The target was a NUDIX hydrolase from Actinomycetes, or possibly one domain of it. Its site combined acidic side chains with aromatic and aliphatic surfaces.

Target sequence: MLLGDHVSSVELRPLRYQFSAVCGDSYDDNWLVIGGTVTTPDGSWSLSDPCLLTDEAREVSAWLRAVAAGTVEVTRPDADGWLSPDTWFVEPVLAFSLVDRSEDGAVIRVHLSMEAAPPWQQGENGADIYQYFVEARVETGALLHAADQWDLDLASFPTR

Starting minibinder, 63 residues: MIITDELAEKAYLLFKEMYQAFLDSGLSKQEAAEKAYDEVVKRLGIDNPVVAIKAAKKRRPSL

The two are predicted to dock like this:
């Protein structure tokens, strides 16, 4: 799925299960390797990490549709400037929050932590978990299209 | 903190057990996970349990 515009964009895709053999562990059987490409004015980078469970991946498209429907609250920094994303996943590599919405679309944060963070955020001077993000401007139709494409890609990765 | 393979495996197994137990008790996913991470910190002395779990997961063969 593609989120954003010509200024800043995030492309994400489920690539494969992390472990090809089913072992009966509901966590190990359901880790998905997520691949992505991020483009910003500061640079471009790619990511590949087994950071979403099959059920968590479906929450991503559910959240995008909720933004399009106008049912997601804007997330503001707390008194200390700290951002807490709208989505919660066991691994905090990817997360999402709403910056602003209008009748025509939204500006969302794609939070990129740990293995998803750009090369210049790696190491001791990098941002804390959730505090690095890309703002993506997305029209309502593009939000719904991204959610549909994500679900089509996920059809190959049922919860097992 | 330096996390050995053994400590990482213990952290992952403990997290999964505690997370499922808290979910079964009726906590939300976020509440259950926060409590499970807290138990990993308390019982194993790990200051960043997410890093330990990721290390164990990356080294764990599928069985």
């Amino acid at each position: 799925m593609l989120l954003g515009d010509h200024v800043s964009s995030v492309e994400l895709r489920p690539l494969r299960y992390q472990f090809s053999a089913v072992c009966g562990d509901s966590y190990d059987d359901n880790w998905l390797v997520i691949g992505g490409t991020v483009t910003t004015p500061d640079g471009s980078w790619s990511l590949s990490d087994p950071c979403l469970l099959t059920d968590e991946a479906r929450e991503v498209s559910a959240w995008l549709r909720a933004v399009a429907a106008g049912t997601v609250e804007v997330t503001r920094p707390d008194a200390d400037g700290w951002l807490s994303p709208d989505t919660w996943f066991v691994e905090p590599v990817l997360a999402f929050s709403l910056v602003d919405r209008s009748e025509d679309g939204a500006v969302i944060r794609v939070h990129l932590s740990m293995e998803a963070a750009p090369p210049w955020q790696q190491g001791e001077n990098g941002a804390d978990i959730y505090q690095y993000f890309v703002e993506a401007r997305v029209e309502t139709g593009a939000l719904l299209h991204a959610a549909d494409q994500w679900d089509l890609d996920l059809a190959s990765f049922p919860t097992r | 903190m330096i996390i050995t393979d053994e400590l990482a495996e213990k952290a992952y197994l403990l997290f999964k057990e505690m997370y499922q137990a808290f979910l079964d008790s009726g906590l939300s996913k976020q509440e259950a996970a926060e409590k499970a991470y807290d138990e990993v910190v308390k019982r194993l002395g790990i200051d960043n349990p997410v890093v330990a779990i990721k290390a164990a997961k990356k080294r764990r063969p599928s069985l």

All structures and outcomes here were computed, not measured. Each round made its substitutions on the running best.

## Round 1: K16I, Y19Q

After K16I and Y19Q, the binder likely bound more loosely. In helix 1, Lys16 had formed a salt bridge with target Asp25 and leaned on Tyr27, while Tyr19 covered target Tyr27 and Val90. The variant could not be placed reliably; losing either the charge or the ring may have mattered.

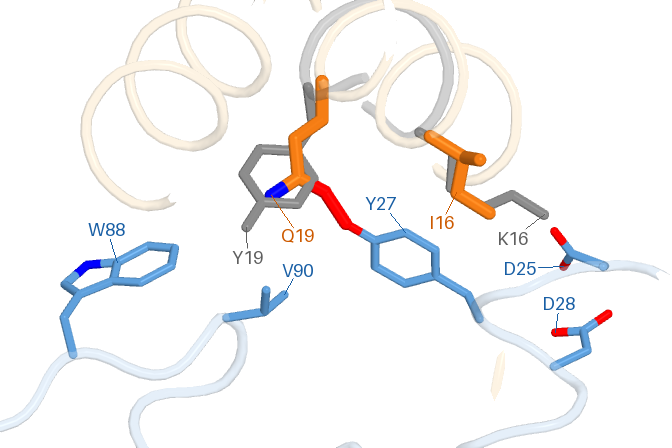
K16I and Y19Q near target Asp25, Tyr27 and Val90, with old side chains gray, new ones orange and target residues blue. The close-ups each come from a single predicted structure, whose polar contacts are dashed; the text counts only contacts that most of the models share.

## Round 2: Y12F, Y19F

With Y12F and Y19F, predicted affinity diminished versus the running best. Both helix 1 rings lost their hydroxyls, and no dependable pose emerged. Binder Tyr12 had hydrogen-bonded to target Asp28 and Trp31, bonds a phenylalanine side chain cannot make.

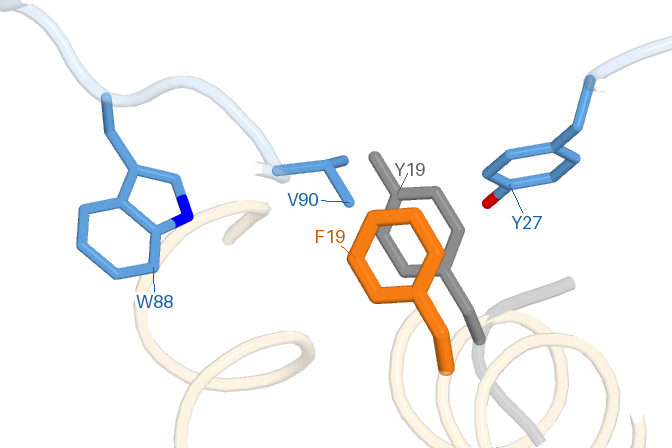
Y19F beside target Tyr27, Trp88 and Val90.

## Round 3: Y12K, Q30I

Consider Y12K and Q30I, which were predicted to hurt binding. They replaced the binder's hydrogen-bonding tyrosine and a helix 2 glutamine resting on target Trp88. The resulting pose was too uncertain to explain the decline.

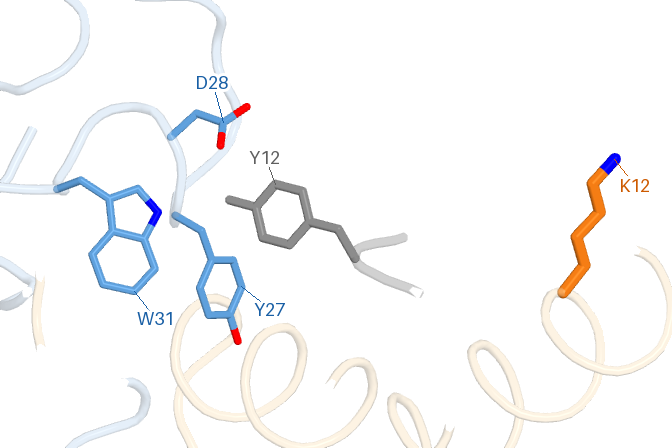
Y12K, overlaid on the earlier pose, near target Asp28 and Trp31.

## Round 4: K29P, K54R

Compared with the running best, the binder carrying K29P and K54R lost predicted affinity. Lys29 had paired with target Glu59, and helix 3's Lys54 with the target's acidic cluster of Asp49, Glu91 and Glu115. No trustworthy pose resulted. Arginine preserves charge, so suspicion fell on proline, which removes it and can distort a helix.

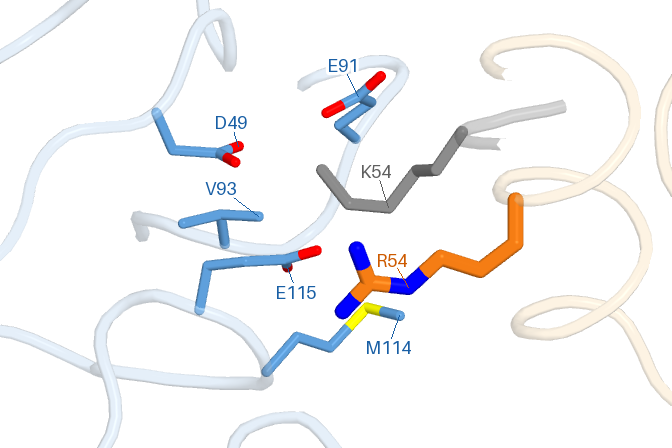
K54R, overlaid on the earlier pose, near target Asp49, Glu91 and Glu115.

## Round 5: Q30E, V50D

The variant with Q30E and V50D, assessed against the target, showed a large computed gain in affinity. Glu30 stayed against target Trp88 and added a hydrogen bond to it. Val50 had touched target Pro92 and Met114; in a shifted pose, Asp50 met target Ile129 and binder Ile53 covered the vacated patch.

Binder Lys54 lost two salt bridges, but Lys57 now engaged the acidic cluster. The gain may have reflected this whole rearrangement, and both substitutions were carried forward.

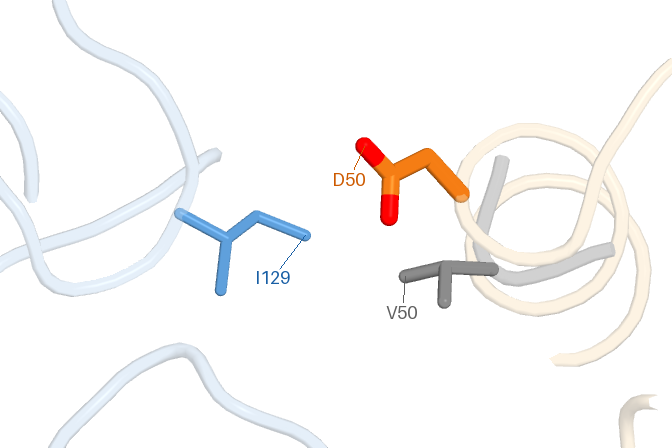
V50D beside target Ile129, with the old binder overlaid on the new pose.

## Round 6: K16I, P61M

Set against the running best, the K16I and P61M variant was far inferior in modelled binding. Ile16 still touched target Tyr27 but could not keep lysine's salt bridges to Asp25 and Asp28, a plausible cost. The pose shifted, and binder position 61 moved from target Phe19 to Gln18.

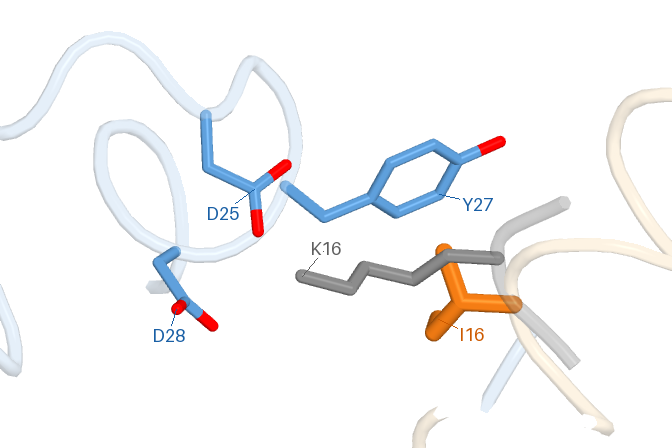
K16I near target Asp25, Tyr27 and Asp28.

## Round 7: I53K, R59D

After I53K and R59D, the binder was expected to bind far more loosely. Ile53 had covered nonpolar target Pro92 and Met114, while Arg59 reached target Gln18, Phe19, Trp31, Pro50 and Glu91. The new pose was unresolved, but a charge on the nonpolar patch and an acid near Glu91 could both have been unfavorable.

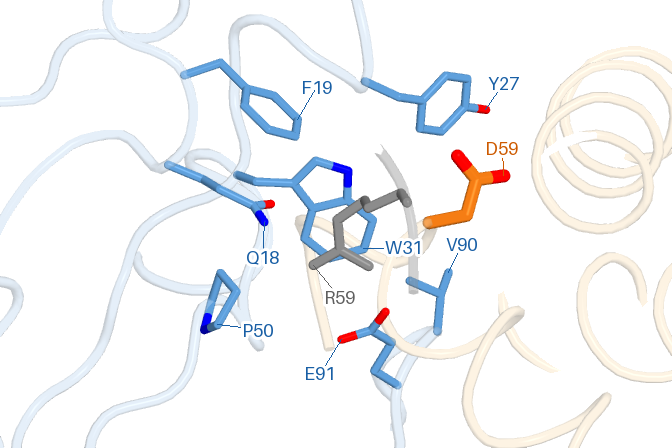
R59D, overlaid on the earlier pose, near target Gln18, Trp31 and Glu91.

## Round 8: Y19V, K57Y

With Y19V and K57Y, predicted affinity fell sharply. The smaller Val19 only grazed target Tyr27 and lost Val90. Tyr57, lacking lysine's charge, left the acidic cluster for target Gln18, Phe19, Trp31 and Pro50. The altered pose also brought binder Asp50 near target Glu91, suggesting repulsion.

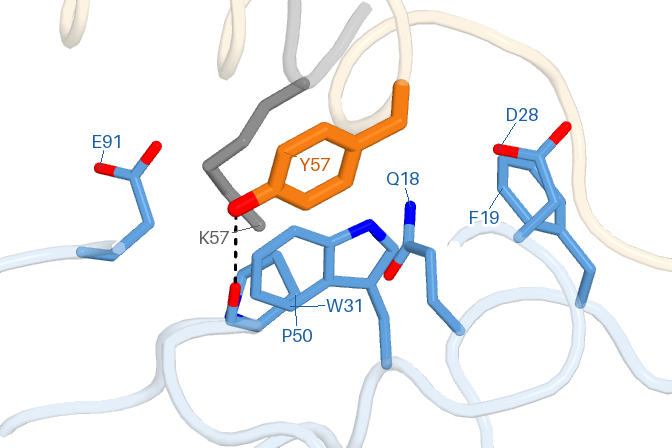
K57Y near target Phe19, Trp31 and Pro50, with the old binder overlaid on the new pose.

## Round 9: D50L, K57A

Next came D50L and K57A, predicted to hurt binding badly. Leucine replaced the aspartate touching target Ile129, and alanine could not supply Lys57's salt bridges to the acidic cluster. The binder's placement became uncertain, and neither substitution could be singled out.

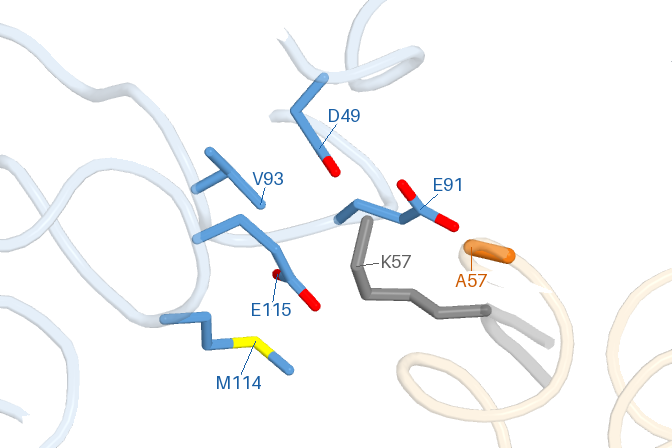
K57A, overlaid on the earlier pose, near target Asp49, Glu91 and Glu115.

## Round 10: Y12F, K29Q, A33G, R59S

Relative to the running best, the binder carrying Y12F, K29Q, A33G and R59S showed a large loss of computed affinity. The substitutions removed groups that had bonded to target Asp28, Asp55, Glu59 and Glu91, plus a methyl against Trp88. No reliable pose remained, perhaps because all three helices lost anchors together.

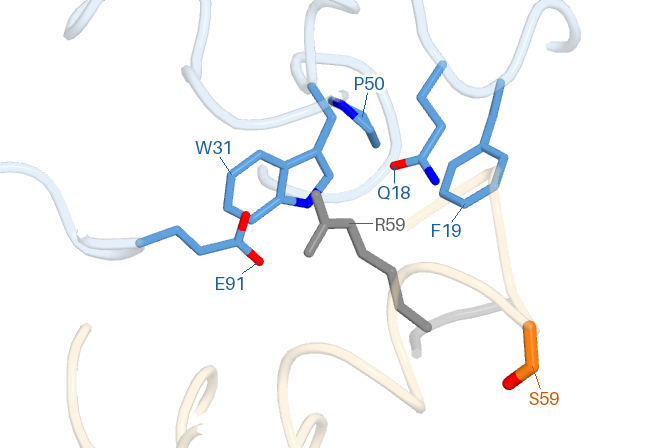
R59S, overlaid on the earlier pose, near target Gln18, Trp31 and Glu91.

## Round 11: E30R, R59Y

The variant with E30R and R59Y showed essentially no change in predicted affinity and was not kept. Arg30 lay against target Trp88 without glutamate's hydrogen bond, and Tyr59 held none of Arg59's contacts. Binder Arg60 gained a hydrogen bond to target Gln18, possibly compensating in part.

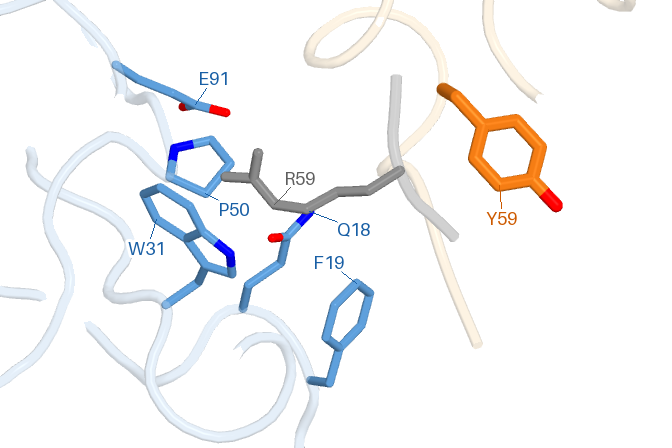
R59Y with target Gln18, Phe19, Trp31 and Glu91.

## Round 12: K57R, P61R

Set against the running best, the K57R and P61R variant was superior in modelled binding. As the pose shifted, Arg57 retained salt bridges to target Glu91 and Glu115. Pro61 had touched target Phe19, whereas Arg61 paired with Asp49, Glu91 and Glu115. Two cations one helical turn apart plausibly suited this cluster, and both were kept.

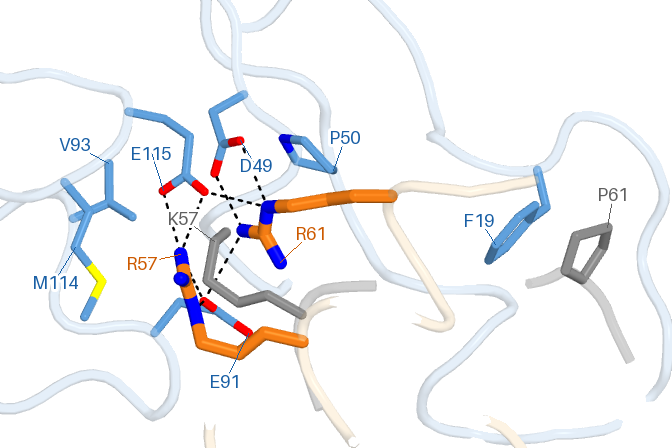
K57R and P61R near target Asp49, Glu91 and Glu115.

## Round 13: E9K, K29P

After E9K and K29P, the binder was predicted to bind much more loosely. Binder position 9 made no lasting contact before or after. Pro29 still touched target Trp88 but lost lysine's bond to that residue's backbone and its salt bridge to Glu59, making proline the likelier cause.

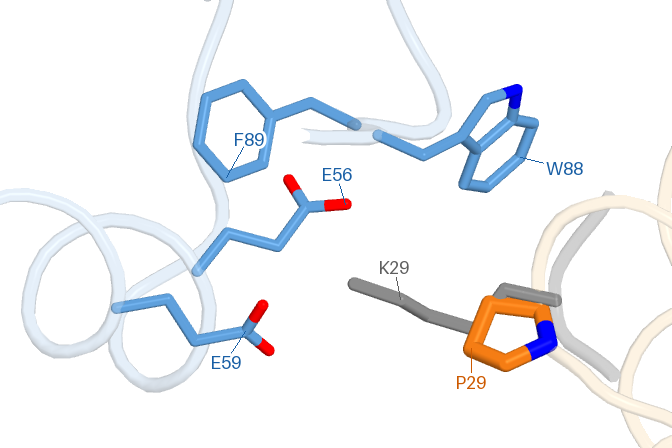
K29P near target Glu59 and Trp88.

## Round 14: Y12F, E30Q, A33L, R60F

With Y12F, E30Q, A33L and R60F, computed affinity diminished greatly. Phe12 touched target Tyr27 instead of bonding to Asp28 and Trp31. Phe60 stayed against target Trp31 but gave up arginine's polar links to Gln18, Pro50 and Glu91. Gln30 and Leu33 both still met target Trp88, so the lost polar bonds seemed the stronger explanation.

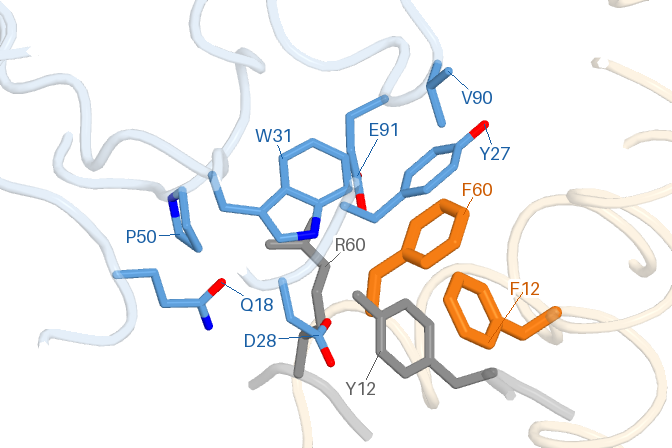
R60F and Y12F near target Gln18, Asp28, Trp31 and Glu91.

## Round 15: M18L, K54R, A56V, R59Y

Consider M18L, K54R, A56V and R59Y, which were predicted to help binding and were carried forward. None of these positions had held a steady contact in the running best. Now Arg54 rested on target Met114 and Val56 brushed target Glu91, while Leu18 and Tyr59 remained unengaged.

These modest contacts explained little alone. Elsewhere, binder Lys29 regained target Asp55, and binder Tyr37 its hydrogen bond to the backbone of target Val90.

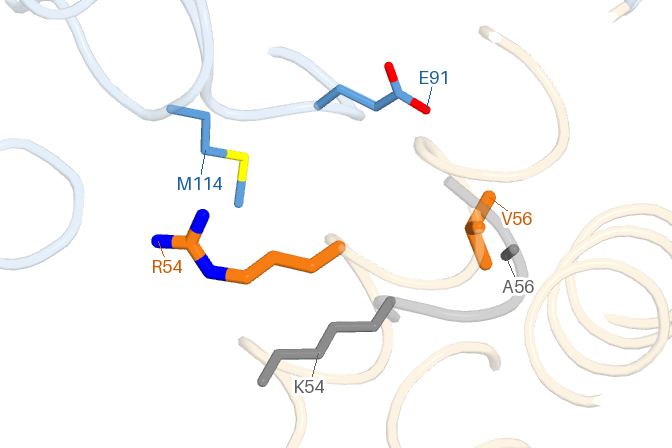
K54R and A56V near target Glu91 and Met114.

## Round 16: K16R, I53M, R54E, L63E

Compared with the running best, the binder carrying K16R, I53M, R54E and L63E showed about the same predicted affinity and was not kept. Arg16 preserved the salt bridges to target Asp25 and Asp28. Met53 only skimmed target Met114, while Glu54 and Glu63 lost target Met114 and Phe19, respectively. Added contacts from binder Tyr12 and Tyr19 may have offset this.

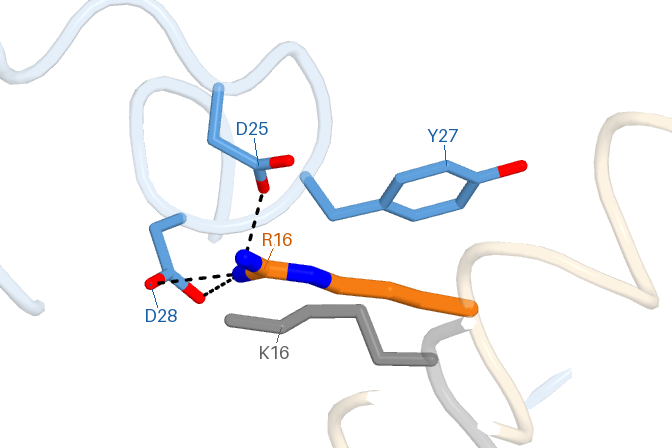
K16R near target Asp25, Tyr27 and Asp28.

## The design and its interface

The overall best came from round 15, with predicted binding far better than at the start.

Final sequence: MIITDELAEKAYLLFKELYQAFLDSGLSKEEAAEKAYDEVVKRLGIDNPDVAIRAVRKYRRSL

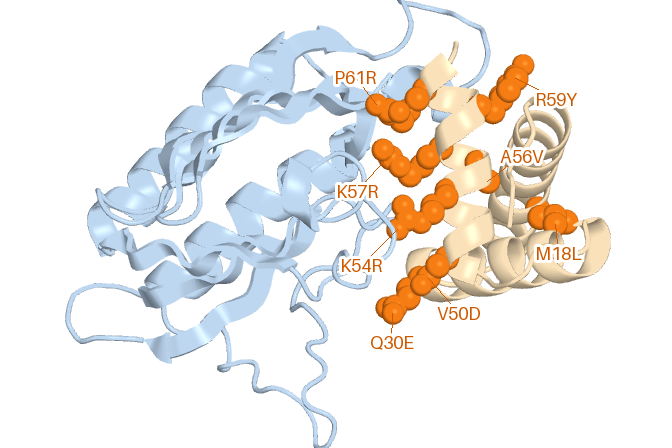
The final complex, with the target pale blue, the binder pale orange and side chains differing from the start as orange spheres.

The predictions favored positive binder side chains facing the target's acids: lysine or arginine at 16 for Asp25 and Asp28, lysine at 29 for Asp55 and Glu59, and arginines at 57 and 61 for the cluster of Asp49, Glu91 and Glu115. They also favored hydrogen bonding from binder Tyr12 to target Asp28, and from binder Arg60 to target Gln18 and Pro50.

Nonpolar contact completed the modelled interface, with binder Phe15 and Tyr19 on target Tyr27 and Val90, Ala33 on target Trp88, and Ile53 on target Pro92 and Met114. Glu30 and Asp50 were favored as a pair, although binder positions 30, 54 and 59 tolerated some very different side chains.

Because substitutions always came in groups, each preference remained an inference. The predictions argued against binders with proline at 29, uncharged residues at 16, 57 or 60, or a replacement for either tyrosine at 12 and 19.